# Fitting a helical minibinder to a CHC2-type zinc finger

The site on this CHC2-type zinc finger protein posed a problem of mixed chemistry. Its helices placed leucine, valine and alanine beside charged and polar side chains, so a binder had to cover greasy surface without stranding groups that need water or a hydrogen-bond partner. Every structure and binding outcome here was predicted by computer, and none came from an experiment.

Target sequence: MIENILSRLEKVKGRNGAYTACCPAHTDKSPSLAIRELDDGRILMKCFANCSVQEIMGAIGMEIGDLFPDTNKDLPPVKRKYYATDLLRVIEFEAWVVSVAAYTMAQGLTLSEQDRERMKKAQARIMEAVKYVG

Starting binder, 65 residues: SKAIRRVLMLIYEFVSAVLAGDVEKLKELAKELKEAAKKLPDSTKGKLLKRAAQMLVEAVEKLEQ

Computed backbone of the complex, before any changes:
């Protein structure tokens, strides 16, 4: 799946499930789109120009559902270890979001109010993980 | 695990430093996070957190460039 998305993007750089590319939803000469494939097959996207995932997928002729594994029926019955793994995968994704924010600061840009609220949400999820591991 | 908790607390503090725009604190936290990540267990939890730590450390290294 990720290969299909990457083949439709320009100036793709990266490896091992973490990529940057030119965003197809706005005019861009430099990489402004961050893409990550998670261990469970989910694909996450962030455009630094704040294009929505719907706009990005539409620009490359794909649907939003293509970003997710077929999960409408294939999640296993809920188990305690499964929830613990999902929590730590959430923390890995939150770390990616934080790294994007740090990269934005390196370019001299300020975080938007939306980005700041996203960071506060990430922080709350990290604290949930701290409490869970005891 | 003390190692897992330590790394999570460092990531928490990293987010606080980003929100505050405190680049010097980010550099300090990245150094601590790099060392703390070495102590993570060779388990699913440890591997996930090690990847998370590496992403944050790399982001700070790009700030210094």

The binder faced the target mainly with helices 1 and 3. Each mutant was made from the running best, initially this starting design, and compared with it. All mutations were in the binder.

## 1. F14R/L26F

F14R/L26F was predicted to diminish binding. F14 had rested on the target's V98, while L26 only grazed M105. The mutant could not be placed reliably, so its contacts were unknown. A charge beside valine may have been costly, but the two mutations were not separated.

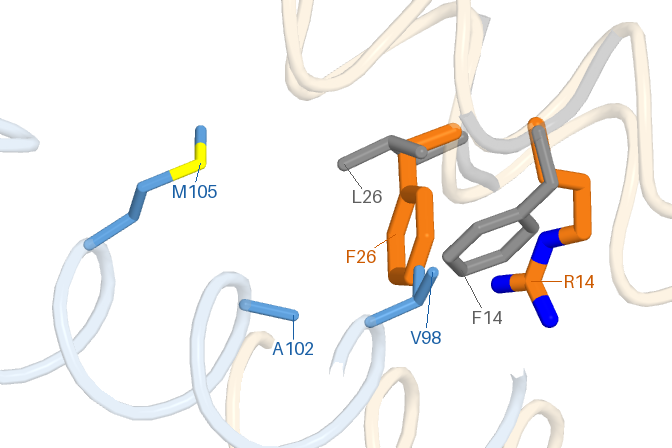
F14R/L26F laid onto the earlier pose near target V98, A102 and M105, with old side chains gray, new ones orange and target residues blue. Only one of the repeated predictions is pictured each time, with dashes for its possible hydrogen bonds; some don't hold up in repeat predictions, and the text doesn't count them.

## 2. L8V/V18F/M55K

With L8V/V18F/M55K, the modelled interaction got weaker. L8 had filled a nonpolar patch of target I91, A129, V130 and V133, M55 had lain against E92 and W96, and V18 had made only glancing contacts. No dependable pose emerged, leaving lost packing, crowding and the new charge all possible causes.

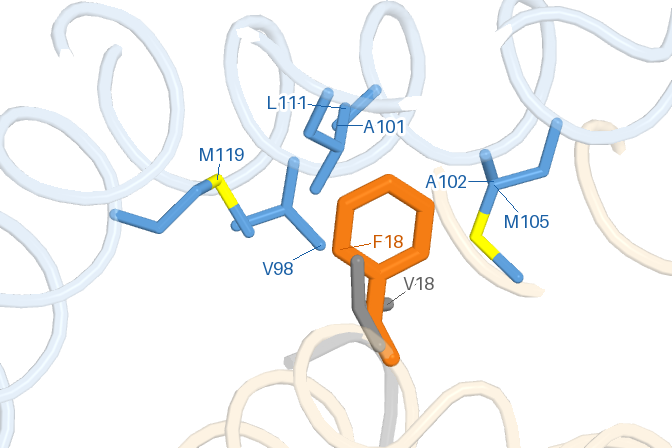
V18F laid onto the earlier pose, with target V98, A101, M105 and L111.

## 3. Y12R/V15Y/L56Q

Predicted affinity was much lower for Y12R/V15Y/L56Q, and its position on the target was uncertain. Y12 had hydrogen-bonded to target Q123, V15 had sat among V98, M119 and Q123, and L56 had covered A95, V98 and S99. Changing size or polarity at three such closely packed positions plausibly spoiled the fit.

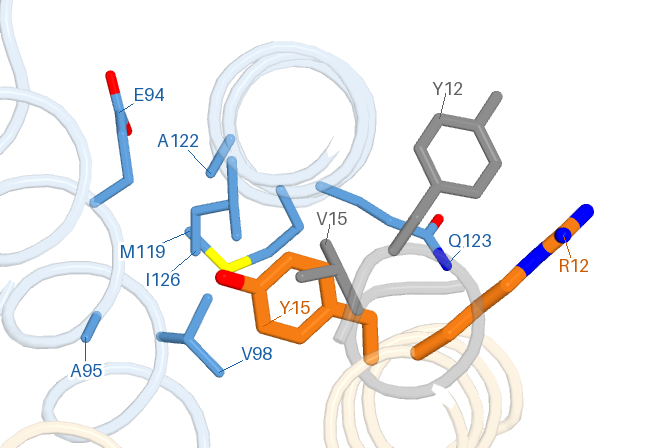
V15Y and Y12R near target V98, M119, Q123 and I126.

## 4. L56A

L56A alone weakened the modelled interaction and left no trustworthy pose. Alanine lacks the three outer carbons of leucine, so it probably could not reach across the target's A95, V98 and S99.

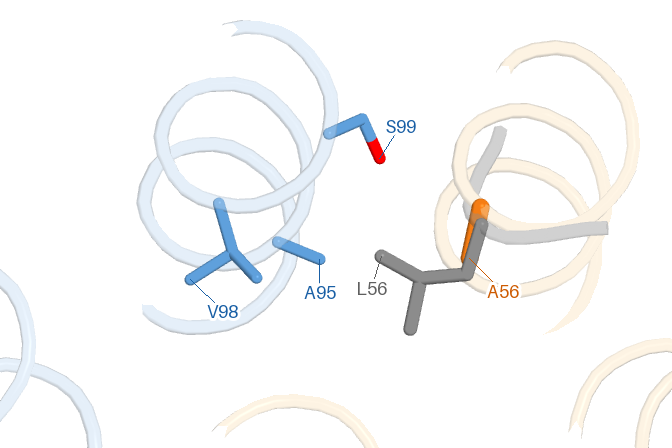
L56A opposite target A95, V98 and S99.

## 5. V15L

V15L was predicted to diminish binding, and no convincing complex formed in the model. Leucine is hydrophobic like valine, but longer and differently branched. The space among target V98, M119 and Q123 apparently suited the more compact shape.

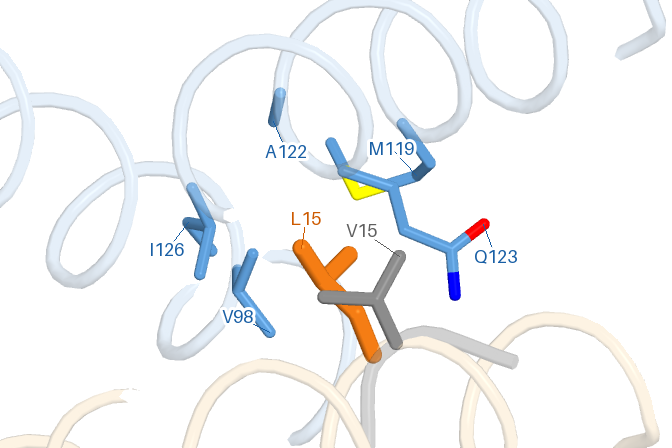
V15L among target V98, M119, A122 and Q123.

## 6. K45L/L63Q

K45L/L63Q left predicted affinity about the same. L45 lay against target L88, as the lysine had, and Q63 kept the contact with A106. Binder L19 also picked up K120. Both mutated positions seemed tolerant of changed polarity, though opposing effects could have cancelled. The starting design remained the running best.

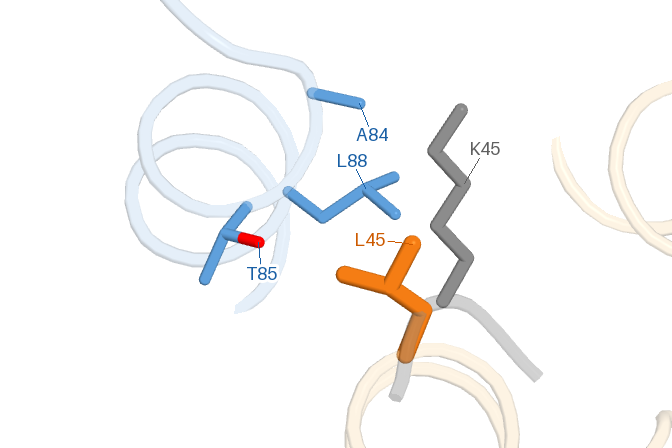
K45L beside target A84, T85 and L88.

## 7. F14Y

With F14Y, the modelled interaction got stronger. Tyrosine kept the contact with target V98 and added A102, while binder V18 settled against A101. The added hydroxyl made no identified hydrogen bond, so the gain probably came from fuller coverage of these small nonpolar residues. This mutant became the running best.

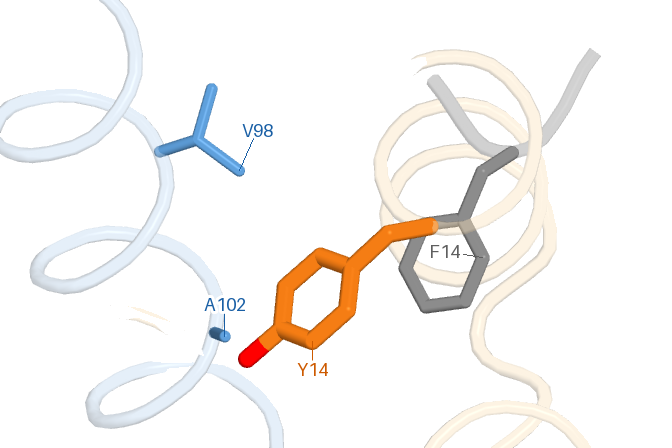
F14Y next to target V98 and A102.

## 8. I4W/L56I

I4W/L56I was predicted to diminish binding sharply. Position 4 left target V133 for L88, and I56 lost V98 and only brushed A95 and S99. Contacts with A84, R89 and A101 disappeared too. Isoleucine branches closer to the backbone than leucine and may have lacked the reach, although the bulky tryptophan could also have shifted the binder.

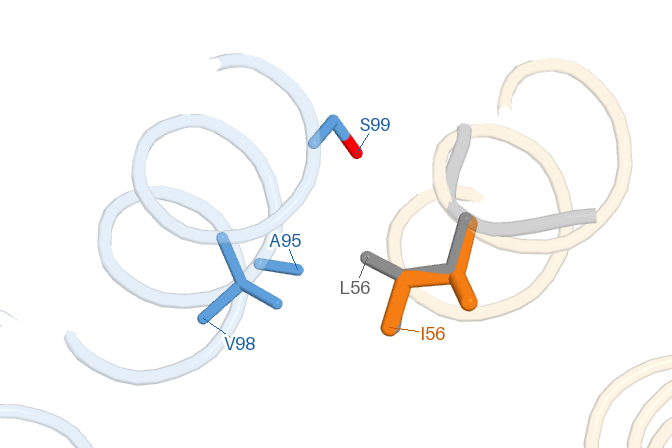
L56I facing target A95, V98 and S99.

## 9. L19D

Predicted affinity was lower with L19D. Leucine had packed against target R116 and M119, with a backbone hydrogen bond to R116. Aspartate traded these for a salt bridge to R116. Elsewhere, binder V18 gained M105 and binder R5 lost V130. An exposed ion pair competes with water, and this one apparently did not repay the lost packing.

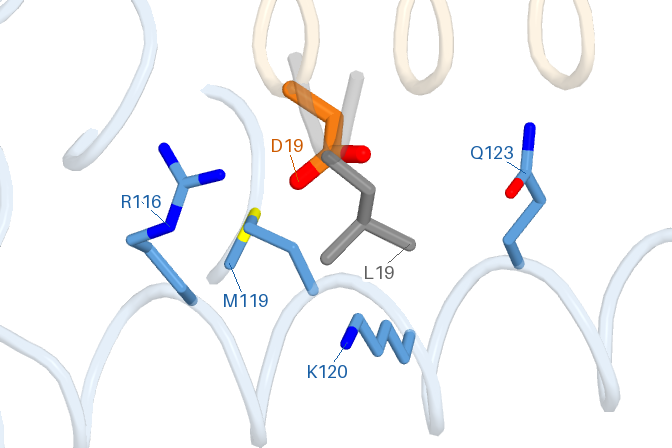
L19D near target R116, M119, K120 and Q123.

## 10. M9L/V15L/G21Y

The modelled interaction got far weaker with M9L/V15L/G21Y. L9 still touched target V130, and L15 added A122 to the valine's contacts. Y21 lay against M105 and hydrogen-bonded to the backbone of L111. These added contacts did not explain the decline. V15L had been unfavorable alone, and replacing a loop glycine may have strained the binder.

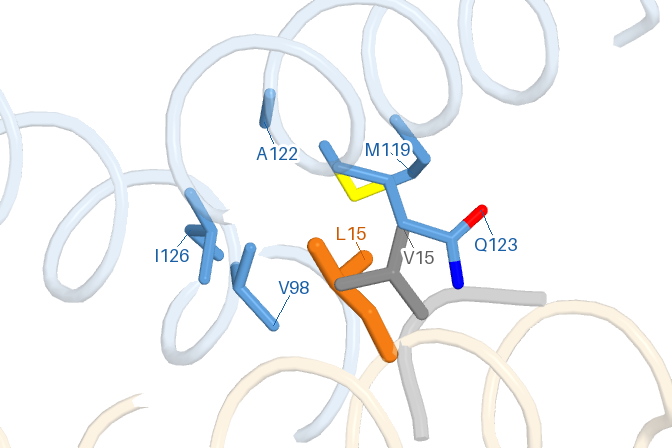
V15L with target V98, M119, A122 and Q123.

## 11. Y12G/K62A

Y12G/K62A lowered predicted affinity. Y12 had covered target Q123 and M127 and made a backbone hydrogen bond to Q123, whereas glycine only skimmed Q123 and I126. A62 gained a contact with Y103, but binder V18 lost A101. Removing the ring was the likelier cause, especially as glycine also tends to destabilize helices.

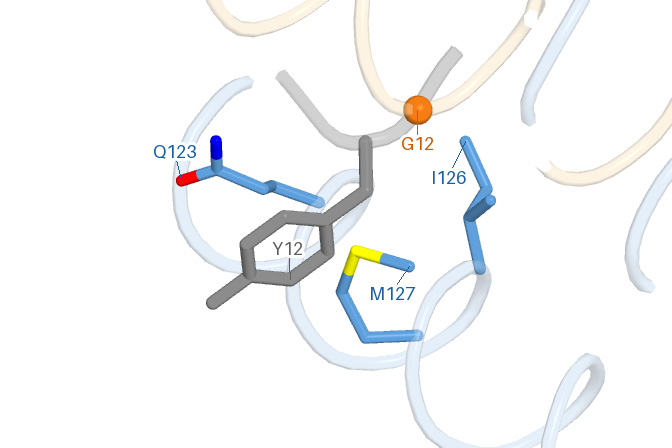
Y12G opposite target Q123, I126 and M127.

## 12. A59K

A59K made little difference to predicted binding. Lysine kept target S99 and reached Y103. Binder V23 replaced L26 against M105, and binder A52 met E92. The position evidently had room for a long side chain but gained nothing from it, so the F14Y design stayed the running best.

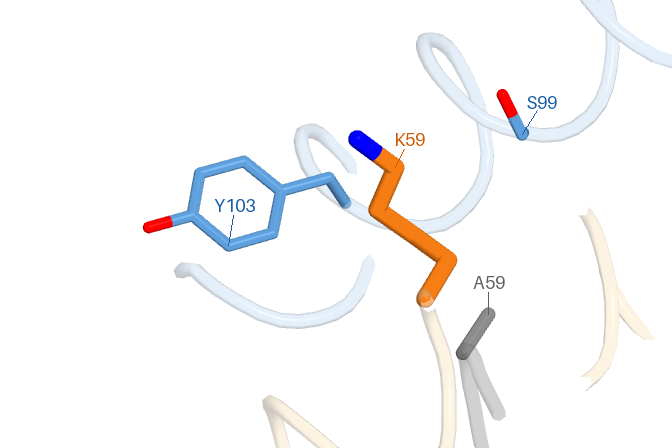
A59K beside target S99 and Y103.

## 13. L8Y/V18I/K45L

For L8Y/V18I/K45L, predicted affinity was much lower, and no pose could be trusted. In the running best, L8 nestled among target L88, I91, A129, V130 and V133, V18 touched A101 and A102, and K45 touched A84 and L88. K45L had been tolerated in mutant 6, so crowding by Y8 or I18 seemed more likely.

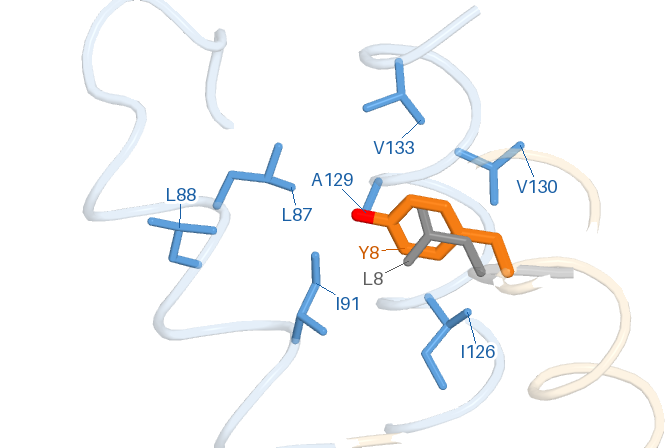
L8Y among target L88, I91, A129, V130 and V133.

## 14. T44I

The modelled interaction was essentially unchanged by T44I. Both side chains merely grazed target T85, although binder V18 gained M105. Extra hydrophobicity probably offered little where almost no surface was buried, and the mutation was not kept.

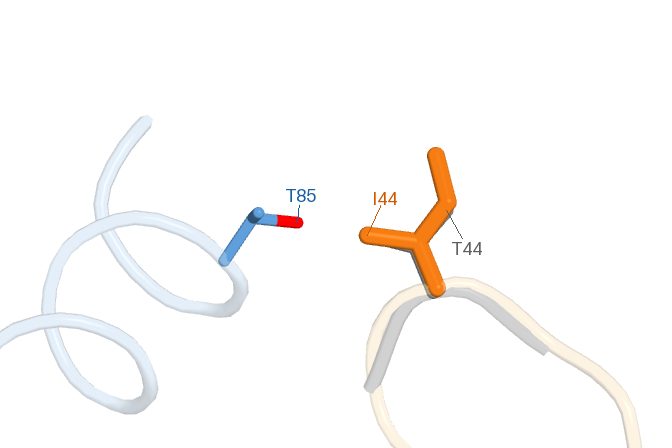
T44I near target T85.

## 15. L19K/K45E

L19K/K45E was predicted to diminish binding. K19 kept target M119 and hydrogen-bonded to Q123, but lost both the packing and the backbone bond with R116. E45 kept L88 and exchanged A84 for a hydrogen bond to T85. Charges of both signs had now fared poorly at position 19, suggesting a preference for nonpolar packing, though K45E may have contributed.

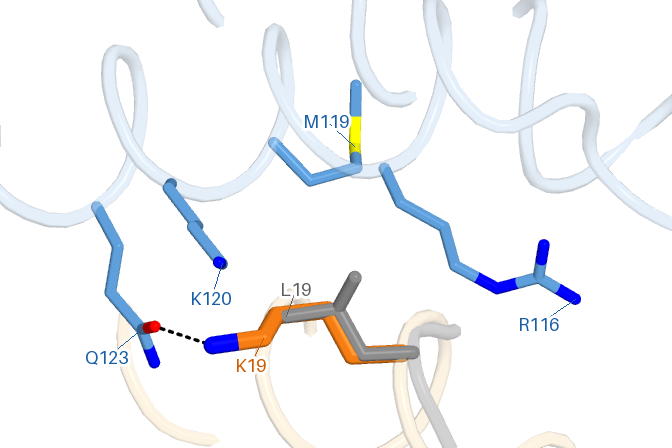
L19K near target R116, M119, K120 and Q123.

## 16. L48R/L63F

Predicted affinity was higher with L48R/L63F. R48 preserved the packing on target L88 and R89 and added a salt bridge to E92, as arginine's hydrocarbon stem and charged tip allow. F63 kept A106 and moved from Y103 to A102, while binder K45 lost A84. Either mutation could have supplied the gain, and both joined F14Y in the running best.

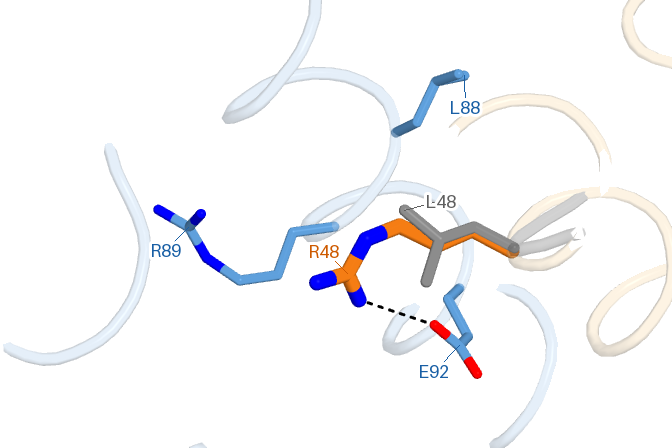
L48R with target L88, R89 and E92, the old binder laid onto the new pose.

## 17. A3P/S16T/V23I

A3P/S16T/V23I was predicted to boost binding. Position 3 had no lasting target contact before or after, and T16 retained the serine's hydrogen bond to target Q123. I23 packed against M105, which valine had only brushed. That was the clearest change at the interface, but no mutation was tested alone, and all three were kept.

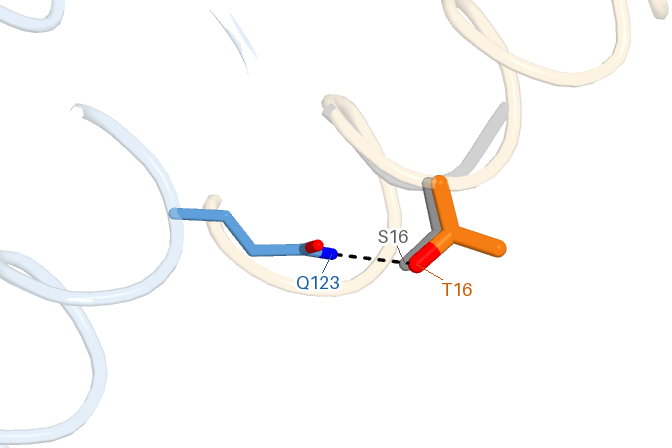
S16T beside target Q123.

## The final design

Mutant 17 was the best overall, carrying A3P/F14Y/S16T/V23I/L48R/L63F. It had a confidently modelled interface and a far higher predicted affinity than the starting design.

Final sequence: SKPIRRVLMLIYEYVTAVLAGDIEKLKELAKELKEAAKKLPDSTKGKRLKRAAQMLVEAVEKFEQ

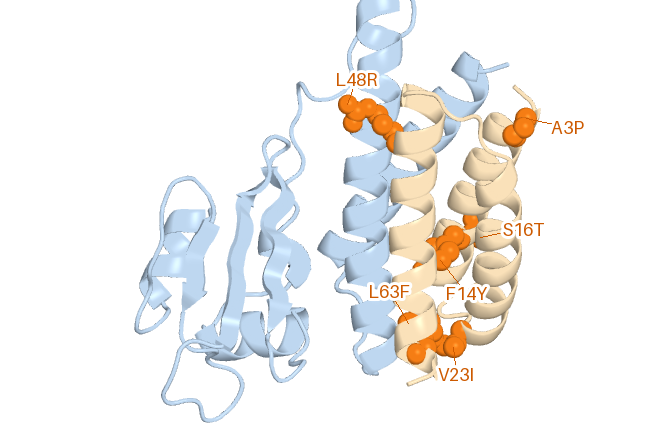
The final complex, with the target pale blue, the binder pale orange and side chains that differ from the start shown as orange spheres.

## What the predictions favored

The predictions favored a closely fitted nonpolar core. Binder I4 and L8 covered the target patch around I91, V130 and V133, while Y14, V15 and L56 surrounded V98. Single mutations supported tyrosine over phenylalanine at 14, valine over leucine at 15, and leucine over alanine at 56. L19 served target R116 and M119 better than aspartate did.

Around this core, the favored design held target Q123 with Y12 and a small hydroxyl side chain at 16, and paired E92 with R48 and R51, even though R48 lay near the positive R89. I23 and F63 extended nonpolar cover to M105, A102 and A106. Support for these choices came from contacts and combined mutations, so it was less direct.

The models argued against reshaping positions 15 and 56 or placing a charge at 19, and, less directly, against resizing L8 or removing the ring at 12. Added contacts at 59 and extra hydrophobicity at 44 brought no predicted benefit.